The target was the Oar protein from Rhodanobacteraceae, represented by a sequence that may be just one of its domains.

Target sequence: MAGSTAAHAQATAGSIFGKAPVGATVSAHNTTGAQRHVSVDAKGRYTIGALPVGIYTVELELDGHVVSQKNGVQIIVGRGFKLDFDCANDQCKGPSNG

The binder was an antibody Fv, starting from these heavy and light variable domains: VH: QVQLVQSGAEVKKPGASVKVSCKASGYTFTDYLIQWVRQAPGQGLEWMGEIDPDTGKPEYTENFKDRVTMTRDTSTSTVYMELSSLRSEDTAVYYCARSAWFTDDYGEGGVWGQGTLVTVSS VL: DIQMTQSPSSLSASVGDRVTITCGASENLEKYVNWYQQKPGKAPKLLIYGANKLKDGVPSRFSGSGSGTDFTLTISSLQPEDFATYYCQNDFVKPYTFGQGTKVEIK

In silico complex, binder last:
């Protein structure tokens, strides 16, 4: 049973959430080495919470390989960053800069 | 085919409550968020909040959070929106809609119910 | 709350005209903007999601563009069935606010 010790971290933290293919893992890491990852749930949804403020690279991993990524994701206290990864026809169309 | 069918028009007095239903069909009910949007006569669209039908967890805007309750019944694939302490300013058409960001593969995204007129008059 | 400001509030156009509607957001929305068409007495109908993605079944004369704070809906050759009110919507940060609408009328 999880405790409530994360209350102060949540006050100084943000999140990333969205849709992604079932069976994938979404990970976020910043330049100082902080990293979190989460498995996409059975409904194709994910949330990475408790992210310290900073700039992150978010990666979609499928079958052990990074298949899409978004750089420069700015995490702000108390705000969720919506980020969807869409895979169709053997291609993953994440949030890309073209 | 994907459909959202809402309950019929309501006439209410100030201070009363109204409960509007939205029955979903043609897709897996628990896979998509359902949002509620209202439109006063001659006015634009106002987002009220949404509910995750899988968990039953709602989120409301600050303007409505003290007066609105959103629920769902998975056995009938129906969401409900109840607005209490009605005022004349609450006269509007109330729409349910499936979230557009779930448009990734299998059906029509952004499906809206036909709307439910709620008239609040003394 | 994010403010969505549409321009123009209304316009008059003829069948065959190119129509452009803009939507300015008070904050960076990335590409999370939806566009809707609404005819009198009807529910809104989704045309564009993700700023530039055409919903299945929507005619190709509709297109969307933009990112950040400036977004555009374009109708390349207006048809009789396109006379309606158009709304943009912030789909990035809750509450998912709408623009005030742009009414497109027959000239």
């Amino acid at each position: 049973m999880a405790g409530s010790t994360a209350a102060h971290a949540q006050a100084t933290a943000g999140s990333i959430f969205g849709k992604a293919p079932v069976g994938a893992t979404v990970s976020a890491h910043n330049t100082t080495g902080a990293q979190r990852h989460v498995s996409v749930d059975a409904k194709g949804r994910y949330t990475i919470g408790a992210l310290p403020v900073g700039i992150y690279t978010v990666e979609l991993e499928l079958d052990g390989h990074v298949v899409s990524q978004k750089n420069g994701v700015q995490i702000i206290v108390g705000r969720g960053f919506k980020l969807d990864f869409d895979c169709a026809n053997d291609q993953c169309k994440g949030p890309s800069n073209g | 085919q994907v459909q959202l069918v809402q309950s019929g028009a309501e006439v209410k007095k100030p201070g009363a409550s109204v409960k509007v239903s939205c029955k979903a069909s043609g897709y897996t009910f628990t896979d998509y968020l359902i949002q509620w949007v209202r439109q006063a006569p001659g006015q634009g669209l106002e987002w009220m909040g949404e509910i995750d039908p899988d968990t039953g967890k709602p989120e409301y805007t600050e303007n409505f959070k003290d007066r609105v309750t959103m629920t769902r019944d998975t056995s009938t694939s129906t969401v409900y929106m109840e607005l209490s302490s009605l005022r004349s300013e609450d006269t509007a058409v109330y729409y349910c809609a499936r979230s557009a960001w779930f448009t990734d593969d299998y059906g029509e995204g952004g499906v809206w119910g036909q709307g439910t007129l709620v008239t609040v008059s003394s | 709350d994010i403010q969505m400001t549409q321009s123009p509030s209304s316009l008059s156009a003829s069948v065959g005209d190119r129509v452009t509607i803009t939507c300015g957001a008070s904050e960076n929305l990335e590409k999370y903007v939806n566009w809707y068409q609404q005819k009198p007495g009807k529910a809104p109908k989704l045309l564009i999601y993700g700023a530039n993605k055409l919903k299945d079944g929507v005619p190709s004369r509709f297109s969307g563009s933009g990112s950040g704070t400036d977004f555009t809906l374009t109708i390349s050759s207006l048809q009789p069935e396109d006379f309606a009110t158009y709304y943009c919507q912030n789909d990035f940060v809750k509450p998912y606010t709408f623009g005030q609408g742009t009414k497109v009328e027959i000239k």

The site spanned strands and loops of the target. The strands contributed Ser15, Phe17 to Lys19, Gly44 to Thr47 and Gly80 to Lys82, while the loops supplied Lys43, Val77 to Arg79 and Asp84. Binder residues carry the prefix H: or L: for their chain and are numbered sequentially, not by an antibody scheme; residues without a prefix belong to the target. All structures and binding changes were computed by a model that judged predicted interfaces, and none was measured.

In the starting design, H:Asp31, H:Asp52, L:Glu27, L:Glu30 and L:Asp91 formed salt bridges with Lys43, Arg45, Arg79, Lys70 and Lys82, respectively. H:Trp101 lay against Gly18, Lys19, Lys82 and Asp84, with H:Phe102 on Lys19, L:Tyr32 on Lys82, and L:Phe92 on Phe81 and Lys82. Each round mutated the best design so far, the incumbent, and was compared with it.

Round 1 changed H:aspartate 54 to glutamate in CDR-H2, where the aspartate only grazed Lys43. The mutation was predicted to be deleterious, and the starting design stayed. The variant had no reliable pose, so it was unclear why a longer side chain of the same charge should do worse.

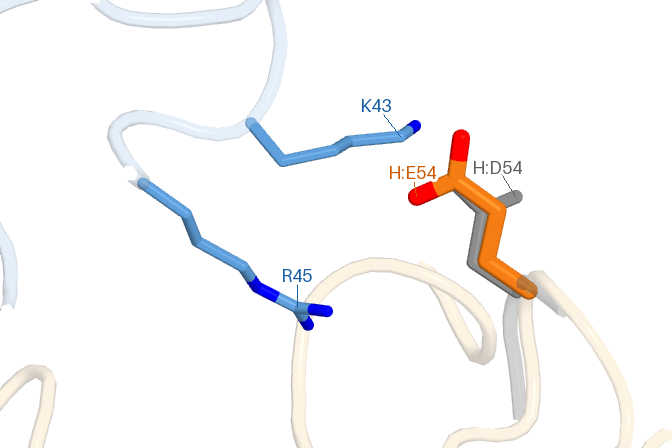
H:aspartate 54 to glutamate, overlaid on the earlier pose near Lys43 and Arg45, with the old side chain gray, the new one orange and target residues blue. Only one of the repeated predictions is pictured each time, with dashes for its possible hydrogen bonds; the text counts only contacts that most of the models share.

Round 2 combined H:aspartate 104 to histidine in CDR-H3 with L:glutamate 30 to glutamine in CDR-L1. The aspartate brushed Lys19, and the glutamate was paired with Lys70. Together the mutations were expected to hurt, and both were dropped. The model could not place this variant with confidence. Removing negative charge near the lysines may have weakened the predicted attraction, but neither mutation could be blamed individually.

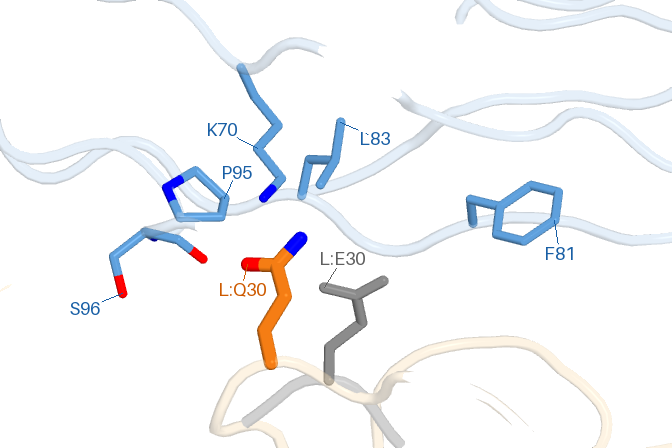
L:glutamate 30 to glutamine, shown with target residues including Lys70, Phe81 and Leu83.

Round 3 made two mutations in CDR-H3, H:phenylalanine 102 to tyrosine and H:aspartate 104 to glutamate. The phenylalanine rested on Lys19, which the aspartate touched only lightly. The prediction for the pair was deleterious, leaving the incumbent unchanged. No dependable pose emerged, and this round alone could not separate the effect of the added hydroxyl from that of the longer acid.

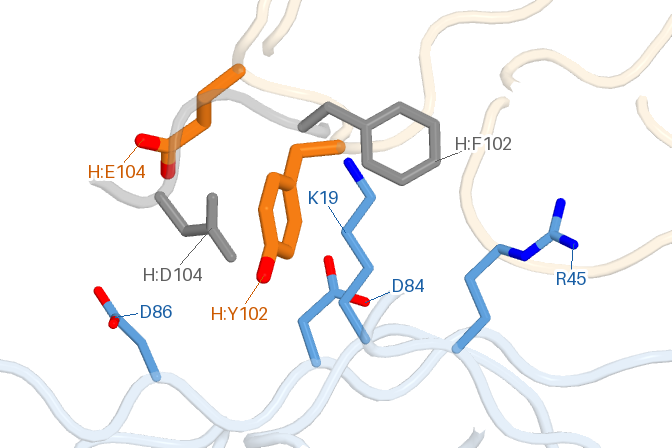
H:phenylalanine 102 to tyrosine and H:aspartate 104 to glutamate, with Lys19, Arg45, Asp84 and Asp86.

Round 4 joined H:threonine 103 to alanine in CDR-H3 with L:valine 93 to isoleucine in CDR-L3. The threonine had no stable contact with the target, and the valine just reached Arg79. This combination was predicted to be beneficial and became the incumbent. H:Ala103 likewise made no lasting contact, whereas L:Ile93 packed against Arg79 and Phe81. Isoleucine's extra carbon plausibly filled space beside the aromatic ring and the arginine's hydrocarbon stem. Still, the alanine might have influenced its loop, so the credit belonged to the pair.

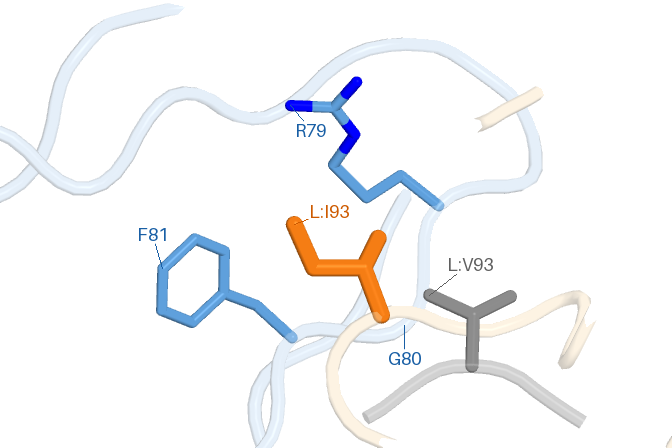
L:valine 93 to isoleucine, with Arg79, Gly80 and Phe81.

Round 5 took H:aspartate 104 to valine. In the new incumbent, this aspartate formed a salt bridge with Lys19. The mutation was expected to hurt badly and was discarded. Although no trustworthy pose was available, a likely explanation was that a short, branched hydrocarbon could offer nothing to the lysine's charged tip.

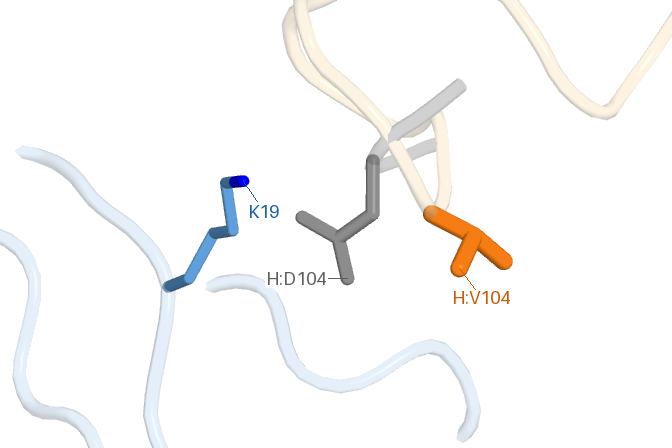
H:aspartate 104 to valine, overlaid on the earlier pose beside Lys19.

Round 6 changed H:leucine 33 to arginine in CDR-H1, where the leucine made marginal contact with Arg45. A strongly deleterious effect was predicted, and the leucine stayed. The complex could not be modelled reliably. Placing a bulky positive side chain next to a target arginine may have caused repulsion, crowding or both.

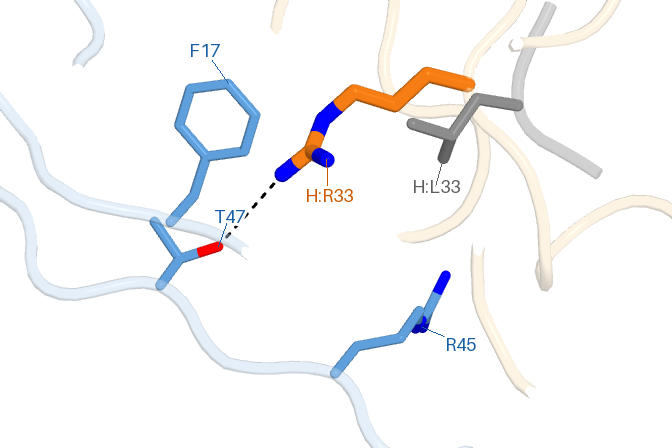
H:leucine 33 to arginine, with Phe17, Arg45 and Thr47.

Round 7 mutated L:aspartate 91 to asparagine in CDR-L3. The aspartate held Lys82 through both a salt bridge and a backbone hydrogen bond. The change was expected to hurt, so it was not kept. L:Asn91 retained the hydrogen bond but, being neutral, lost the salt bridge. L:Tyr32 also lost its packing on Lys82 and a hydrogen bond to Asp84, so the cost may have reflected a wider loosening around the lysine.

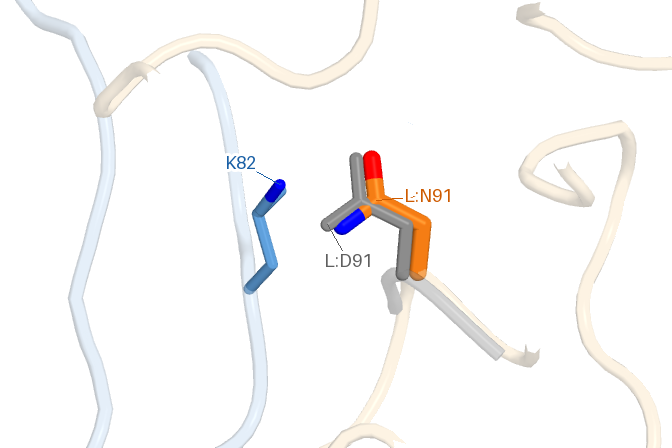
L:aspartate 91 to asparagine, beside Lys82.

Round 8 tested H:aspartate 104 to glutamate on its own, at the position that formed a salt bridge with Lys19. It was predicted to be strongly beneficial, and the variant took over as incumbent. H:Glu104 kept the salt bridge, while H:Trp101 gained a hydrogen bond to the backbone of Gly18. The extra methylene probably let the acid reach the lysine while the loop settled more favorably against the strand. The same mutation had been part of the losing pair in round 3, with a different parent, showing how a combination could conceal a useful change.

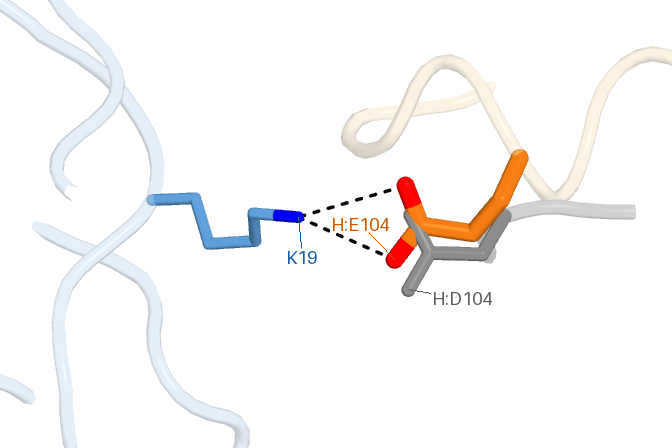
H:aspartate 104 to glutamate, beside Lys19.

Round 9 changed L:tyrosine 32 to threonine in CDR-L1. The tyrosine lay against Lys82 and hydrogen-bonded to Asp84. The model predicted a large deleterious effect, and the incumbent stood. L:Thr32 instead touched and hydrogen-bonded to Asn97, outside the main site. Elsewhere, the Gly18 hydrogen bond, the Lys19 salt bridge and a contact between framework residue H:Glu62 and Gly78 all disappeared. Threonine preserved a hydroxyl but lacked the ring's reach and surface, which apparently helped position the whole Fv.

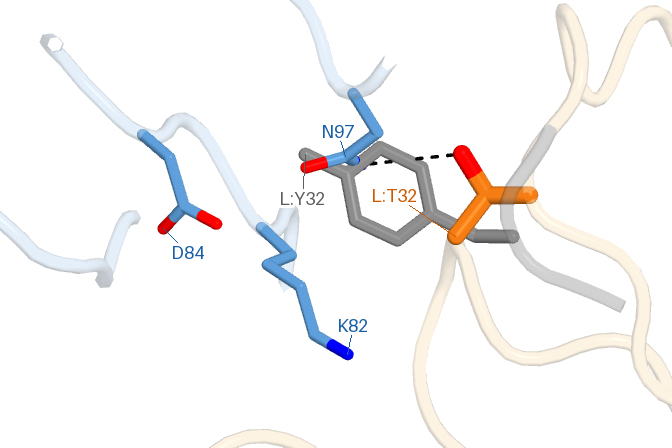
L:tyrosine 32 to threonine, with Lys82, Asp84 and Asn97.

Round 10 took H:aspartate 52 to leucine in CDR-H2, where the aspartate formed a salt bridge with Arg45. This mutation was expected to help and was carried forward. H:Leu52 packed against Arg45, and H:Tyr106 gained a hydrogen bond to Lys82. The design advanced despite also losing the L:Asp91 salt bridge and a backbone hydrogen bond between H:Thr30 and Lys43. Arginine offers a broad surface as well as a charge, and leucine may have covered it without the cost of stripping water from an acid.

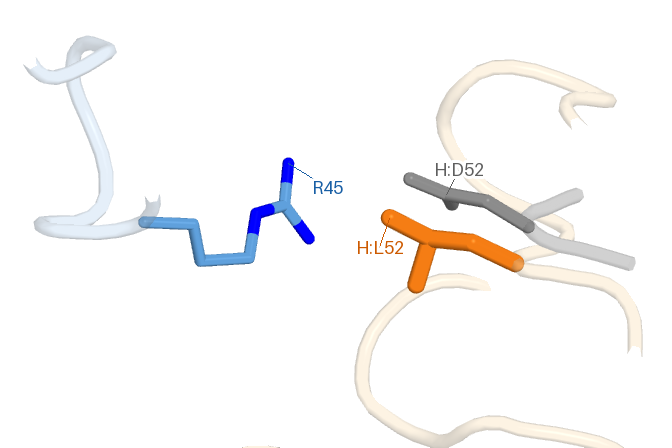
H:aspartate 52 to leucine, beside Arg45.

Round 11 tested H:phenylalanine 102 to tyrosine alone. By then the phenylalanine nestled against Lys19, Gly44 and Arg45. The mutation was predicted to be strongly deleterious and was rejected. Of those partners, H:Tyr102 kept only Arg45, and the Gly18 hydrogen bond, Lys19 salt bridge and Gly78 contact were lost. H:Tyr106 found contacts with Lys19 and Asp84, and the L:Asp91 salt bridge returned, but these did not compensate. The hydroxyl probably did not fit where the plain ring had sat, which might also account for round 3.

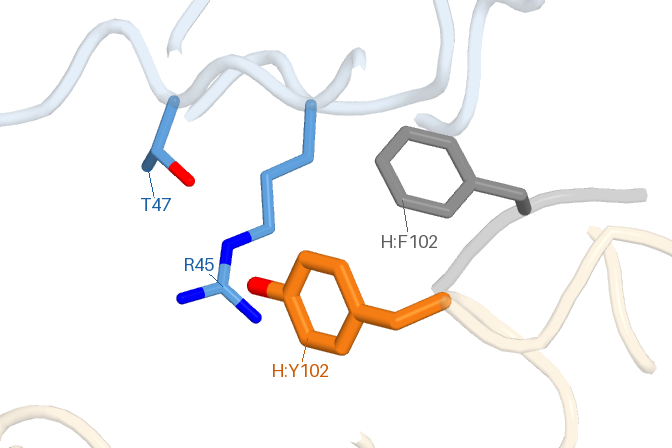
H:phenylalanine 102 to tyrosine, with the old binder overlaid on the new pose near Arg45 and Thr47.

Round 12 changed H:serine 99 to histidine in CDR-H3, where the serine had no persistent target contact. The effect was predicted to be neutral, so the incumbent remained. Histidine did not engage the target either, suggesting that the position tolerated a larger side chain without profiting from it.

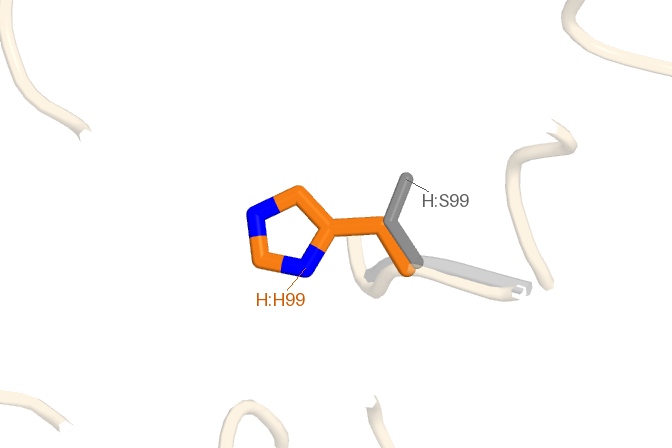
H:serine 99 to histidine, with no target residue near enough to be drawn.

Round 13 mutated L:lysine 94 to serine in CDR-L3. The lysine lay along Phe17 and Gly80, and its backbone hydrogen-bonded to that of Gly80. The mutation was expected to hurt severely and was set aside. No convincing pose was found. Serine could in principle make the same backbone bond, so the likelier loss was the long hydrocarbon stem with which lysine covered the target.

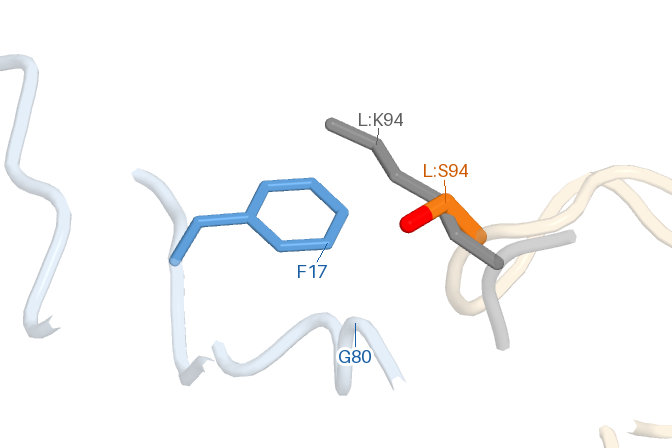
L:lysine 94 to serine, overlaid on the earlier pose with Phe17 and Gly80.

Round 14 took H:phenylalanine 102 to glycine, at the position contacting Lys19, Gly44 and Arg45. The predicted effect was strongly deleterious, and phenylalanine was retained. H:Gly102 only skimmed Lys19 and Asp84. Salt bridges appeared from H:Asp105 to Lys19 and from L:Asp91 to Lys82, but the Gly78 contact and the H:Tyr106 hydrogen bond to Lys82 vanished. Taken with the tyrosine result, this suggested a closely fitting space that needed the ring but had no use for a hydroxyl.

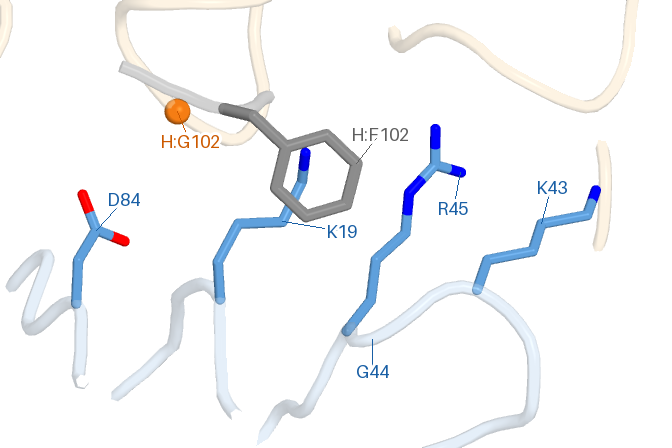
H:phenylalanine 102 to glycine, with Lys19, Lys43, Gly44, Arg45 and Asp84.

Round 15 paired L:aspartate 91 to glycine with L:phenylalanine 92 to proline in CDR-L3. Both original residues made backbone hydrogen bonds with Lys82, and the phenylalanine also packed against Phe81 and Lys82. The pair was expected to hurt greatly and was not adopted. The variant's pose was uncertain. Proline lacks both an aromatic ring and a backbone NH, and glycine adds flexibility, so either or both could have disturbed the loop's fit along the strand.

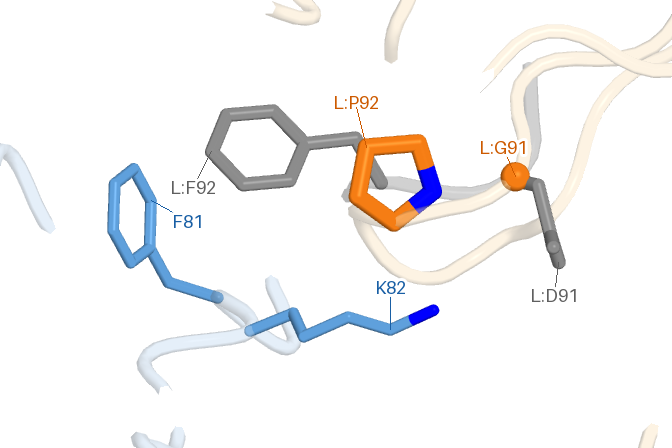
L:aspartate 91 to glycine and L:phenylalanine 92 to proline, overlaid on the earlier pose with Phe81 and Lys82.

The best design overall was the incumbent from round 10: VH: QVQLVQSGAEVKKPGASVKVSCKASGYTFTDYLIQWVRQAPGQGLEWMGEILPDTGKPEYTENFKDRVTMTRDTSTSTVYMELSSLRSEDTAVYYCARSAWFAEDYGEGGVWGQGTLVTVSS VL: DIQMTQSPSSLSASVGDRVTITCGASENLEKYVNWYQQKPGKAPKLLIYGANKLKDGVPSRFSGSGSGTDFTLTISSLQPEDFATYYCQNDFIKPYTFGQGTKVEIK

It carried H:threonine 103 to alanine, L:valine 93 to isoleucine, H:aspartate 104 to glutamate and H:aspartate 52 to leucine. Its interface was modelled with confidence, and it was predicted to bind far better than the starting design.

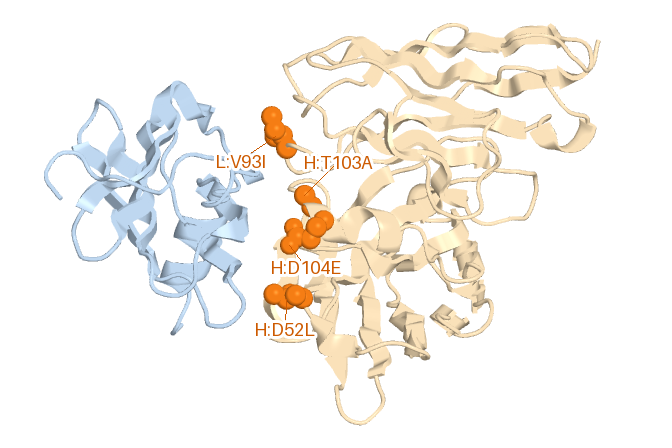
The whole final complex, with the target pale blue, the binder pale orange and the side chains that differ from the start as orange spheres.

The predictions favored a binder that met this basic site with both well-placed acids and close packing. In CDR-H3, Lys19 was best served by an acid at H:104, with glutamate ahead of aspartate, and by phenylalanine at H:102. H:Trp101 covered Phe17, Gly18 and Arg45, though it was never varied. Arg45 favored leucine over aspartate at H:52, while H:Asp54 supplied salt bridges to it and to Lys43. On the light chain, the predictions favored L:Tyr32 and L:Asp91 at Lys82, and the long side chain of L:Lys94 over Phe17 and Gly80. L:Phe92 and L:Ile93, neither tested alone, provided hydrophobic cover for Phe81, and L:Glu27 paired with Arg79.

The predictions argued against arginine at H:33, a longer acid at H:54, removing the charge at H:104 or L:91, adding a hydroxyl at H:102, shrinking H:102, L:32 or L:94, and putting glycine with proline into CDR-L3. Extra salt bridges did not rescue designs that had lost their packing, so the favored acids were those that left the rings and backbone hydrogen bonds in place.